Mutating a minibinder against a DMP19 domain protein

The target is the DNA mimic protein DMP19 C-terminal domain-containing protein from Pirellulaceae.

Target sequence: MVFRRILEILNRPDPNDPRRLAGMGMGQTFSELVADVNDFNVANGFFGLIDGPHHGEFNASFYRSIEQPIMLTWHANGIIGNGGFAYLFEAEWPGDPDYELTIDAHRAIGCDSQVEAFNLALNAVAGSGDRDRRREAFLELPDEQQNQINSLYWGEDGTPEKQIAVYVRRNVKKLVHLRGRIS

Starting minibinder sequence: MRRRSPYSRPNVVDRMLDYLDWAIAKAKNPEDITRSEIVRMLKTLVVMFEFYEKSERYAKQMKPDFREFWEENKDTLEEKMEELLELLLDLLE

Modelled complex:
């Protein structure tokens, strides 16, 4: 899938590549990353630590239960930001094809408007009867309805980053297995 | 990088632009580039063209700040992708 290929290329460090990710913190310790005041740096940094062995590939079954709120929320936020629920429904979403774990992840970190948006989108396409037709069914909704559902997910800028950062700080003891991945 | 978004999806475009700048610079100085590196760059370009087409398909569905960022950068992105492609094809000659 094109989205997965791009994430693989851009998220995997090349030793000879001069690019660096913000929040992965050249020189940051694990404690300094957790304490970073920029919520984006915390969210993106932990995404990178968990993603490391997966090289940008998404599969909900890859992640420990403590990691799922970070990974499922961040992946969903990215794809919905770039193409709304129509784009999400194009993706196979392996390991969670009916979005149950993804919705649970959003709920677990307090992304309640995003949970509501998921429920509205899925209810609106429930009559399709076929997973592969969800994208088409969503695009056949009135444009205003599509925009209203997508806008509810988007909400205020920075909400997923904020809620992931809060979740990380509250659960740092359960995330210490990632400490060895900080280079 | 002059333009950087704190949101994850604009980061993809920024990373593509950074890669393209690096790859174009490398392709213009071909003394250090191997044939296998050229093939890898071409494969990366195929993925980038697919991303570009997907993004245009969904442009009206993008989050407003992502769409603004995409519209500001898509022509530059396409120009750099085409420039790299021409350089790599010349190197295969």
């Amino acid at each position: 899938m094109v989205f997965r290929r791009i994430l693989e290329i851009l998220n995997r460090p090349d030793p000879n590549d001069p690019r660096r990710l913000a929040g992965m913190g050249m020189g940051q310790t694990f404690s300094e990353l957790v304490a970073d005041v920029n919520d984006f740096n915390v969210a993106n940094g932990f995404f990178g630590l968990i993603d490391g062995p997966h090289h940008g590939e998404f599969n909900a079954s890859f992640y420990r239960s403590i990691e799922q709120p970070i990974m499922l929320t961040w992946h969903a936020n990215g794809i919905i930001g770039n193409g709304g629920f129509a784009y999400l429904f194009e993706a196979e979403w392996p390991g969670d094809p009916d979005y149950e774990l993804t919705i649970d992840a959003h709920r677990a970190i307090g992304c309640d408007s995003q949970v509501e948006a998921f429920n509205l989108a899925l209810n609106a396409v429930a009559g399709s009867g076929d997973r592969d037709r969800r994208r088409e069914a969503f695009l056949e909704l009135p444009d205003e309805q599509q925009n209203q559902i997508n806008s509810l997910y988007w909400g205020e800028d920075g909400t997923p980053e904020k809620q992931i950062a809060v979740y990380v700080r509250r659960n740092v003891k359960k995330l210490v297995h990632l400490r060895g991945r900080i280079s | 990088m002059r333009r950087r978004s704190p949101y994850s999806r604009p980061n993809v475009v920024d990373r593509m632009l950074d890669y393209l700048d690096w790859a174009i610079a490398k392709a213009k100085n071909p003394e250090d580039i191997t044939r296998s590196e050229i093939v890898r760059m071409l494969k990366t370009l195929v993925v980038m063209f697919e991303f570009y087409e997907k993004s245009e398909r969904y442009a009206k569905q993008m989050k407003p700040d992502f769409r603004e960022f995409w519209e500001e950068n898509k022509d530059t992105l396409e120009e750099k992708m085409e420039e790299l492609l021409e350089l790599l094809l010349d190197l295969l000659e």

All structures and binding effects described here are predicted by computation, and none has been measured.

1. Consider Y19->F, which is predicted to leave binding about where it is in the starting design. Y19, in binder helix 1, has no stable contact, while the less polar phenylalanine rests against target L10. The pose shifts, adding contacts with target F3, R4 and N11. Binder K63 loses its salt bridge to target D157, and binder D65 escapes the like charge of that same residue. These changes may offset each other. The starting design remains the current lead.

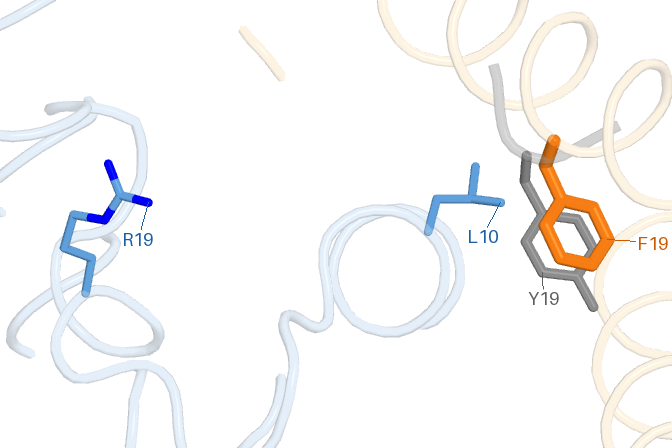
Y19->F near target L10 and R19, with the old side chain in gray, the new one in orange and target residues in blue. Dashes in these pictures mark polar contacts in a single prediction; the description keeps to bonds found in a majority of the models.

2. The D18->K mutant is expected to bind far more strongly than the current lead. Position 18, in binder helix 1, lies against target R19 both before and after. Charge alone would favor aspartate beside an arginine, and elsewhere binder R9 loses a hydrogen bond to target N82 and binder K54 loses its packing against target E90. The contacts do not explain the gain. This mutant becomes the current lead.

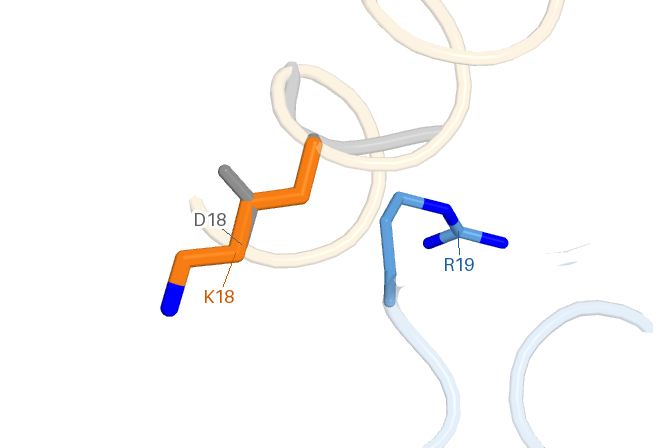
D18->K beside target R19, with the old binder overlaid on the new pose.

3. So, R57->I + Y58->N versus the current lead: the mutant is predicted to bind far more weakly. In binder helix 2, isoleucine removes a positive charge near target R135 but only grazes that residue. Asparagine keeps the hydrogen bond from position 58 to R135, yet gives up the tyrosine's packing against target G83, A86, Y87 and E90 and its hydrogen bond to E90. Losing the ring is a plausible cause, though the mutations are not tested separately. Neither is kept.

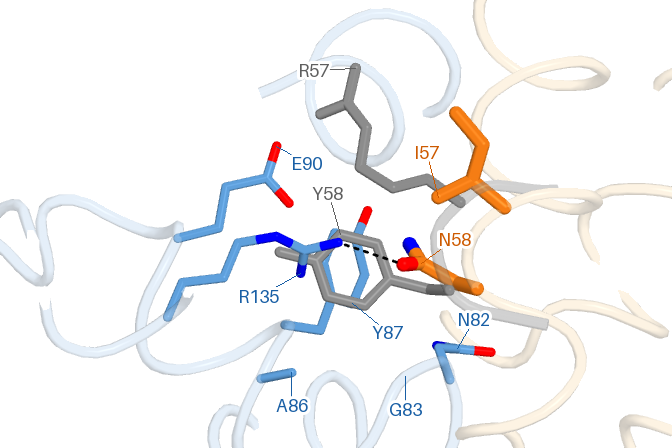
R57->I + Y58->N with target G83, A86, Y87, E90 and R135.

4. With R2->A + V47->L, the modelled complex seems about as tightly bound as with the current lead. Alanine removes a salt bridge between the binder's N-terminal loop and target D157. In helix 2, leucine still meets target I6 but trades I9 for R5, and binder Q61 picks up target L139. Either both mutations are tolerated or their effects cancel. The lead is unchanged.

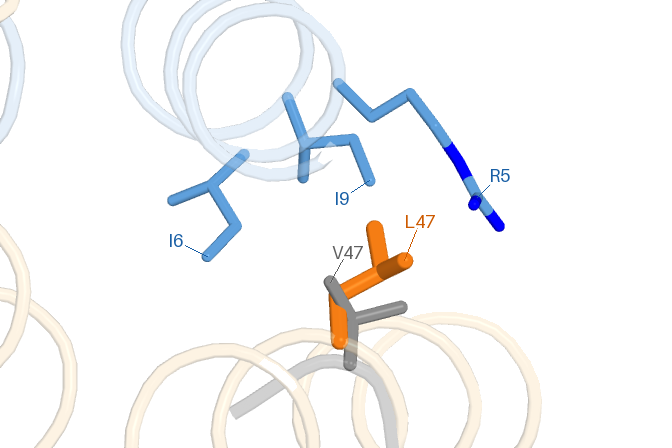
V47->L against target R5, I6 and I9.

5. Consider F51->L + P64->L, which is predicted to worsen binding greatly. In the current lead, F51 of helix 2 sits against target F3 and I6, and P64 at the start of helix 3 sits against target W154. The mutant cannot be placed reliably on the target, so its contacts are unknown. Leucine may be a poor substitute for either ring against an aromatic partner, but the blame cannot be divided. Both mutations are dropped.

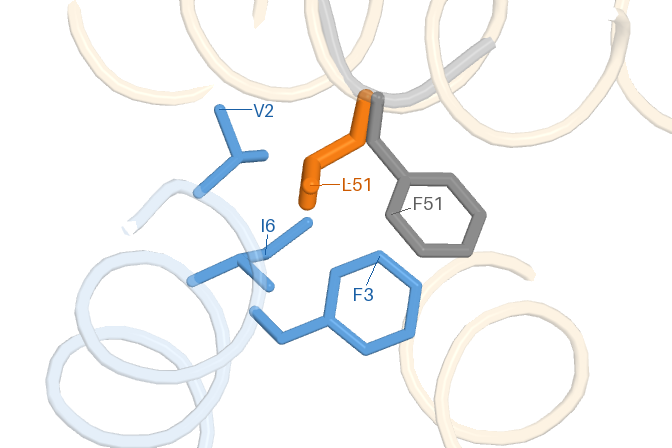
F51->L near target V2, F3 and I6, with the mutant overlaid on the earlier design's pose.

6. The Y7->I mutant is expected to show weaker binding than the current lead. Y7, in the binder's N-terminal loop, packs against target L7, F47 and G56. Isoleucine keeps L7 and the hydrogen bond from its own backbone to target N82, but exchanges F47 and G56 for target F3. A short, branched side chain probably covers this surface less well than an aromatic ring. Tyrosine stays.

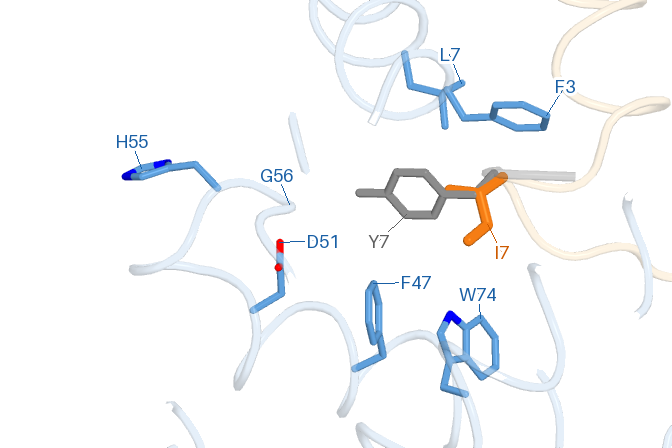
Y7->I among target F3, L7, F47 and G56.

7. So, K18->W versus the current lead: the two are predicted to bind about equally. Tryptophan lies against target R19 just as lysine does, while binder R15 gains contact with that arginine and binder Y19 loses it. Since such different side chains perform alike, the earlier gain may owe more to removing aspartate than to adding a positive charge. K18 is retained.

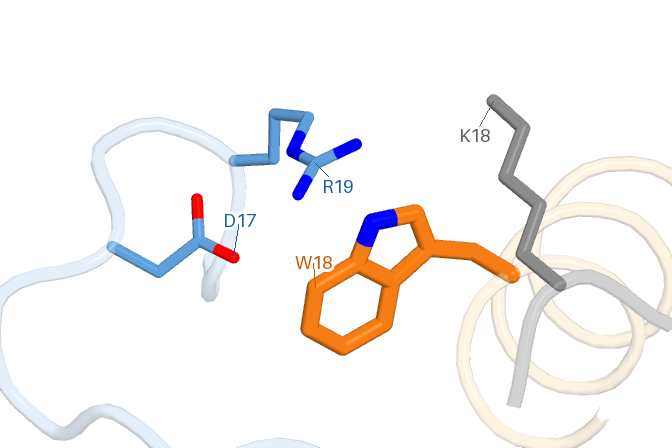
K18->W beside target D17 and R19.

8. With K63->N, the modelled complex seems far more loosely bound than with the current lead. In the loop between binder helices 2 and 3, asparagine preserves the backbone-to-backbone hydrogen bond with target G81 and the contact with target W154. It loses the packing against G81 and the salt bridge to target D157. Lysine's length may matter as well as its charge, since mutant 1 loses that salt bridge with no net penalty. The mutation is discarded.

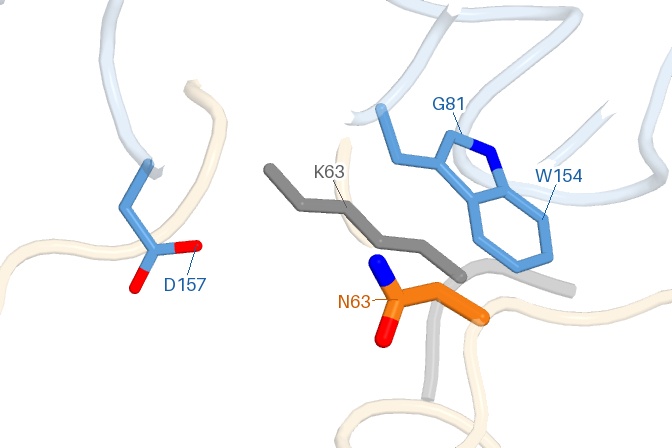
K63->N with target G81, W154 and D157.

9. Consider R9->Y, which is predicted to weaken binding sharply. At the start of binder helix 1, tyrosine packs against target F3 and N82 as arginine does. However, R9 also hydrogen bonds through its own backbone to N82, and to the backbone of N82, and the mutant loses this bonding. A rigid ring probably cannot reproduce the polar fit of a flexible arginine. R9 stays in the lead.

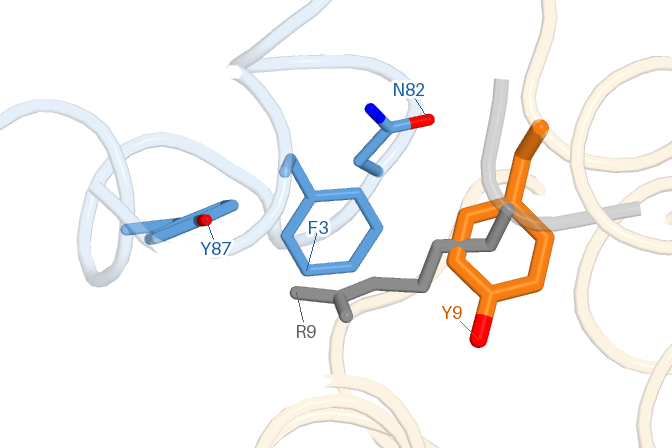
R9->Y near target F3, N82 and Y87.

10. The R3->K + R57->E mutant is predicted to show stronger binding than the current lead. In the N-terminal loop, lysine keeps the packing against target F40 and adds a hydrogen bond to target N41. In helix 2, glutamate turns a like-charge pairing with target R135 into a salt bridge, although it now sits near the negative target E90. Binder E50 also gains a salt bridge to target R5. Either mutation could be responsible, and both join D18->K in the new lead.

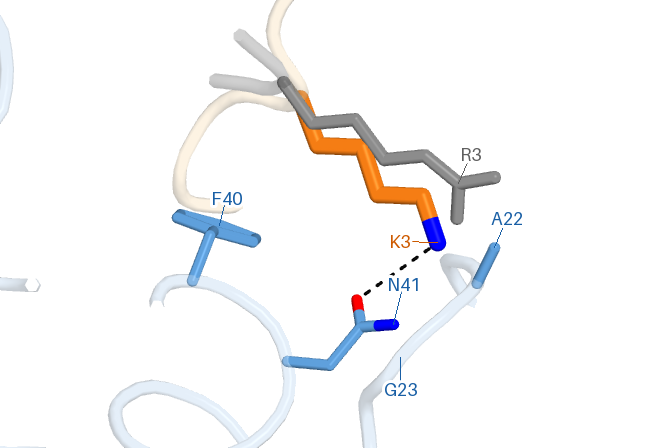
R3->K near target F40 and N41.

11. So, R40->W versus the current lead: the mutant is predicted to bind more weakly. In binder helix 2, tryptophan removes a like-charge pairing with target R12 and packs against target R12 and D14. That looks favorable locally, and binder P6 and Y7 also gain contact with target W74. But binder K3 loses its hydrogen bond to target N41, and binder R9 loses its bonding to target N82. The bulky ring may displace the binder enough to spoil these distant contacts. It is not adopted.

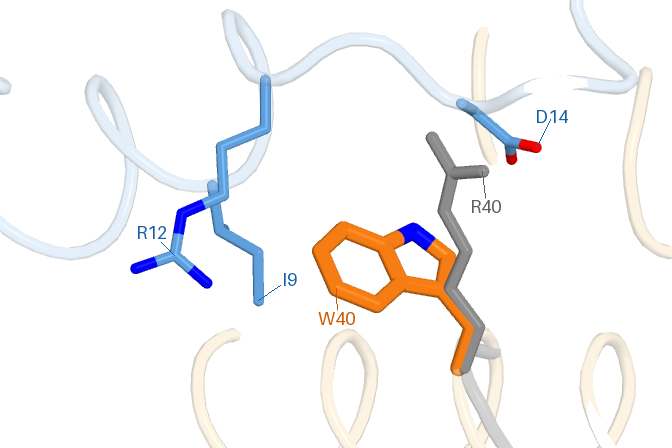
R40->W near target I9, R12 and D14, with the old binder overlaid on the new pose.

12. With Y7->I, now made in the updated lead, the modelled complex seems more loosely bound. This time isoleucine keeps target F47, loses target L7 and reaches target W74 and H75, with the backbone hydrogen bond to target N82 intact. In neither background does it hold L7 and F47 together as tyrosine does, which may explain the repeated penalty. Y7 is kept.

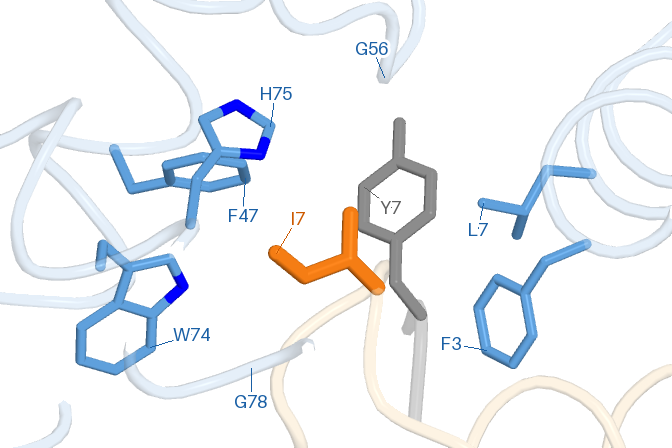
Y7->I among target L7, F47, W74 and H75.

13. Consider K3->F, which is predicted to worsen binding. Binder K3 packs against target F40 and hydrogen bonds to target N41, whereas phenylalanine finds no lasting partner. Binder V12 also loses contact with target I6. This loop position appears to suit a flexible chain with a polar tip, since the ring cannot donate a hydrogen bond and does not settle against F40. The lead keeps lysine.

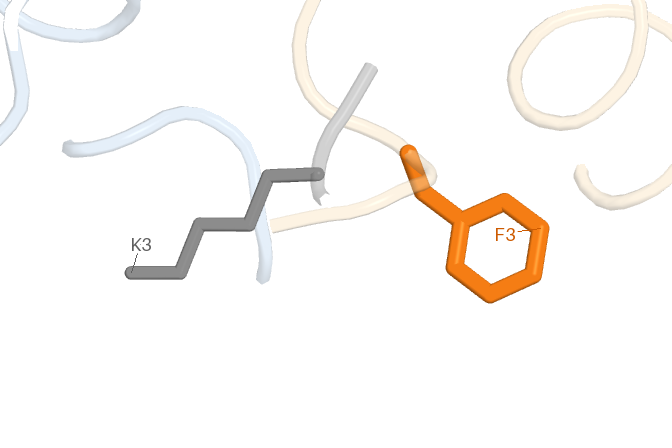
K3->F with the old binder overlaid on the new pose and no target residue close enough to draw.

14. The K3->F + S5->P mutant is expected to bind far more weakly than the current lead. The phenylalanine only brushes target F40 and lacks the hydrogen bond to target N41. Proline keeps the serine's contact with target W74 and adds target G78, while binder D65 comes close to the like-charged target D157. The drop exceeds that of K3->F alone, suggesting that proline adds a cost here, perhaps by stiffening the loop just before binder P6. Neither mutation is carried forward.

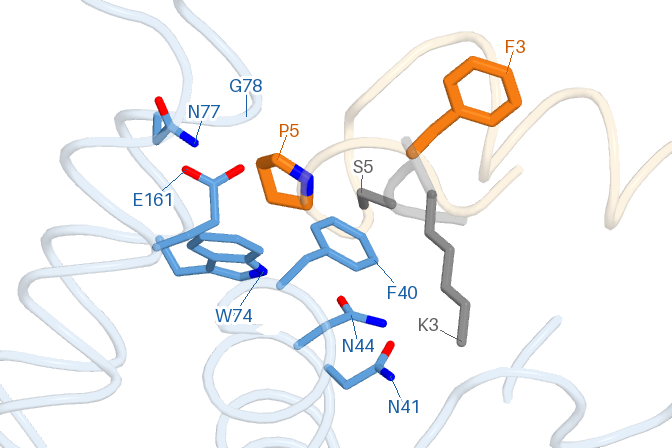
K3->F + S5->P near target F40, N41, W74 and G78.

15. So, P6->S + S36->E versus the current lead: the mutant comes out weaker in predicted binding. Loop residue P6 rests against target L21, while serine makes only glancing contact with target L7, F40 and N44. Binder R9 also loses its packing and hydrogen bonding with target N82. Position 36, in helix 2, has no consistent contact in either form. A loosened N-terminal loop is the more obvious explanation, though an indirect effect of E36 remains possible. The lead stands.

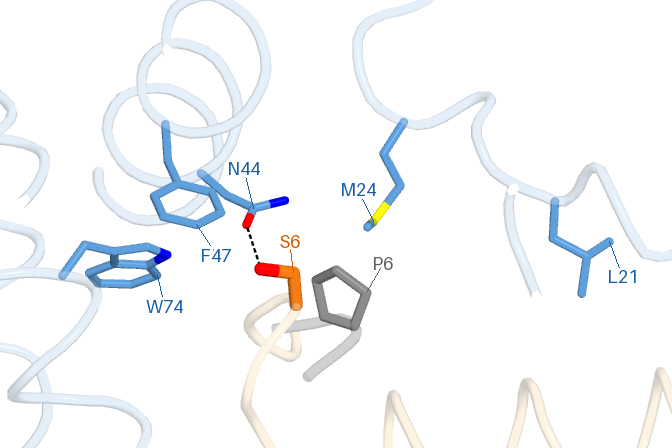
P6->S near target L21, N44 and F47.

16. With Y19->V + P64->F, the complex seems far more loosely bound in the prediction, and no trustworthy pose emerges. In the current lead, Y19 packs against target L10 and P64 against target W154. Valine may be too short to reach L10, and phenylalanine may fit poorly where proline begins helix 3. Both mutants that replace P64 lose a reliable pose, but each carries another mutation, so its role remains an inference. The pair is discarded.

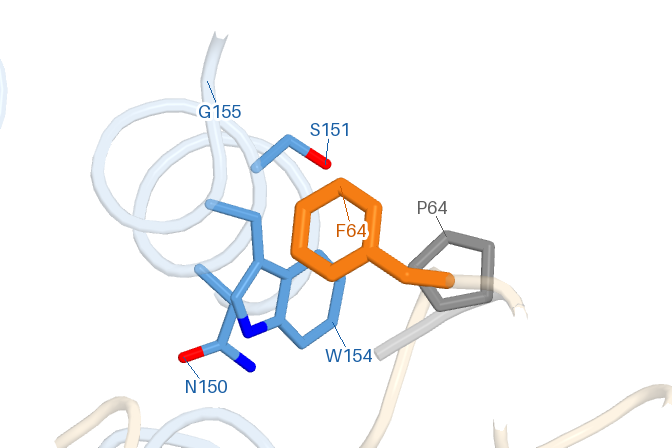
P64->F near target N150 and W154, with the mutant overlaid on the earlier design's pose.

17. Consider R40->I + Y58->G, which is predicted to reduce binding. Isoleucine removes the like charge near target R12 but makes no stable contact of its own. Glycine gives up all of the tyrosine's packing and its hydrogen bonds to target E90 and R135. Binder K54 also loses its salt bridge to E90, while new contacts with target V2 and D143 may soften the loss. As in mutant 3, the missing tyrosine is a likely but unisolated cause. The lead is unchanged.

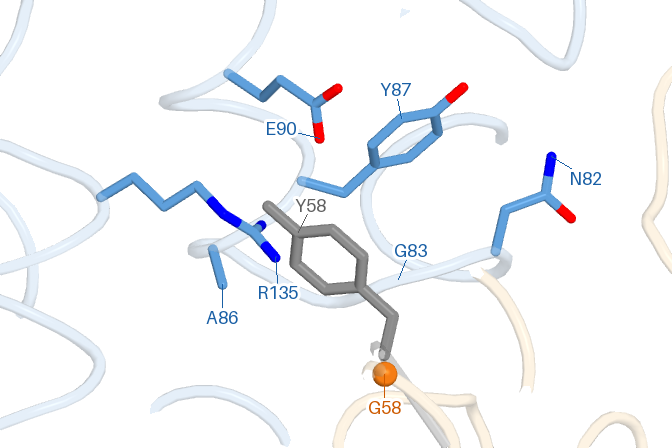
Y58->G with target G83, A86, Y87, E90 and R135.

18. The W22->Q + M62->N mutant is expected to bind far more weakly than the current lead, and its position on the target is uncertain. In the lead, W22 of helix 1 has no persistent target contact, and loop residue M62 only skims target G81, N82, G83 and W154. These contacts do not account for so large a drop. Replacing bulky hydrophobic side chains with polar ones might disturb the binder's own structure. Neither mutation is kept.

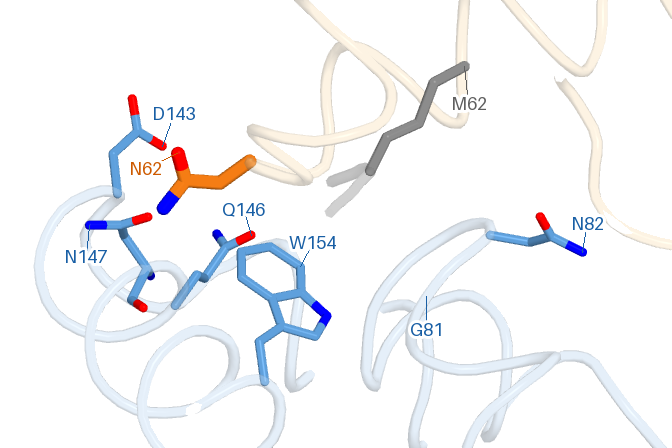
M62->N near target G81, N82 and W154, with the mutant overlaid on the earlier design's pose.

The best design is mutant 10, which carries R3->K + D18->K + R57->E. It has a confidently modelled interface and is predicted to bind far better than the starting design.

Final sequence: MRKRSPYSRPNVVDRMLKYLDWAIAKAKNPEDITRSEIVRMLKTLVVMFEFYEKSEEYAKQMKPDFREFWEENKDTLEEKMEELLELLLDLLE

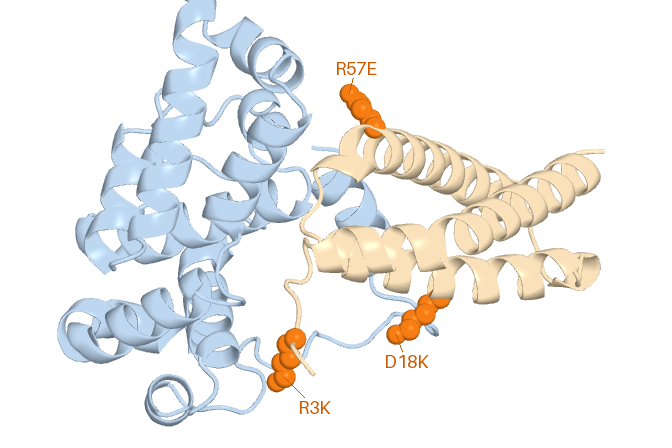
The final complex, with the target in pale blue, the binder in pale orange and the side chains that differ from the start as orange spheres.

The predictions favor a binder that combines hydrophobic packing with well-placed polar contacts. Binder V12, M16, Y19, T44, V47 and F51 cover the target's N-terminal helix around F3, I6, I9 and L10, and phenylalanine at 19 appears tolerated. Around target G81 to G84, the favored arrangement has arginine at binder 9 hydrogen bonding to N82, Q61 and K63 pairing backbone to backbone with G84 and G81, and F66 packed alongside. Lysine at 63 is clearly preferred to asparagine in the predictions.

The binder's N-terminal loop is favored with a long, polar-tipped residue at 3 for target F40 and N41, and with tyrosine at 7 spanning target L7 and F47. Paired mutations give less certain support to P6 against target L21, P64 against target W154, and Y58 bridging target E90 and R135. Charges on binder helix 2 complement the target, with E50 at R5, K54 at E90 and E57 at R135. At binder 18, lysine or tryptophan is favored over aspartate, for reasons the contacts leave open.

The predictions argue against phenylalanine at 3, especially with proline at 5, and against isoleucine at 7, tyrosine at 9 and tryptophan at 40. They also discourage replacing W22 and M62 together with polar residues, despite their scant contact with the target. New packing or a relieved charge clash is a poor guide to predicted binding when it comes with the loss of established hydrogen bonds.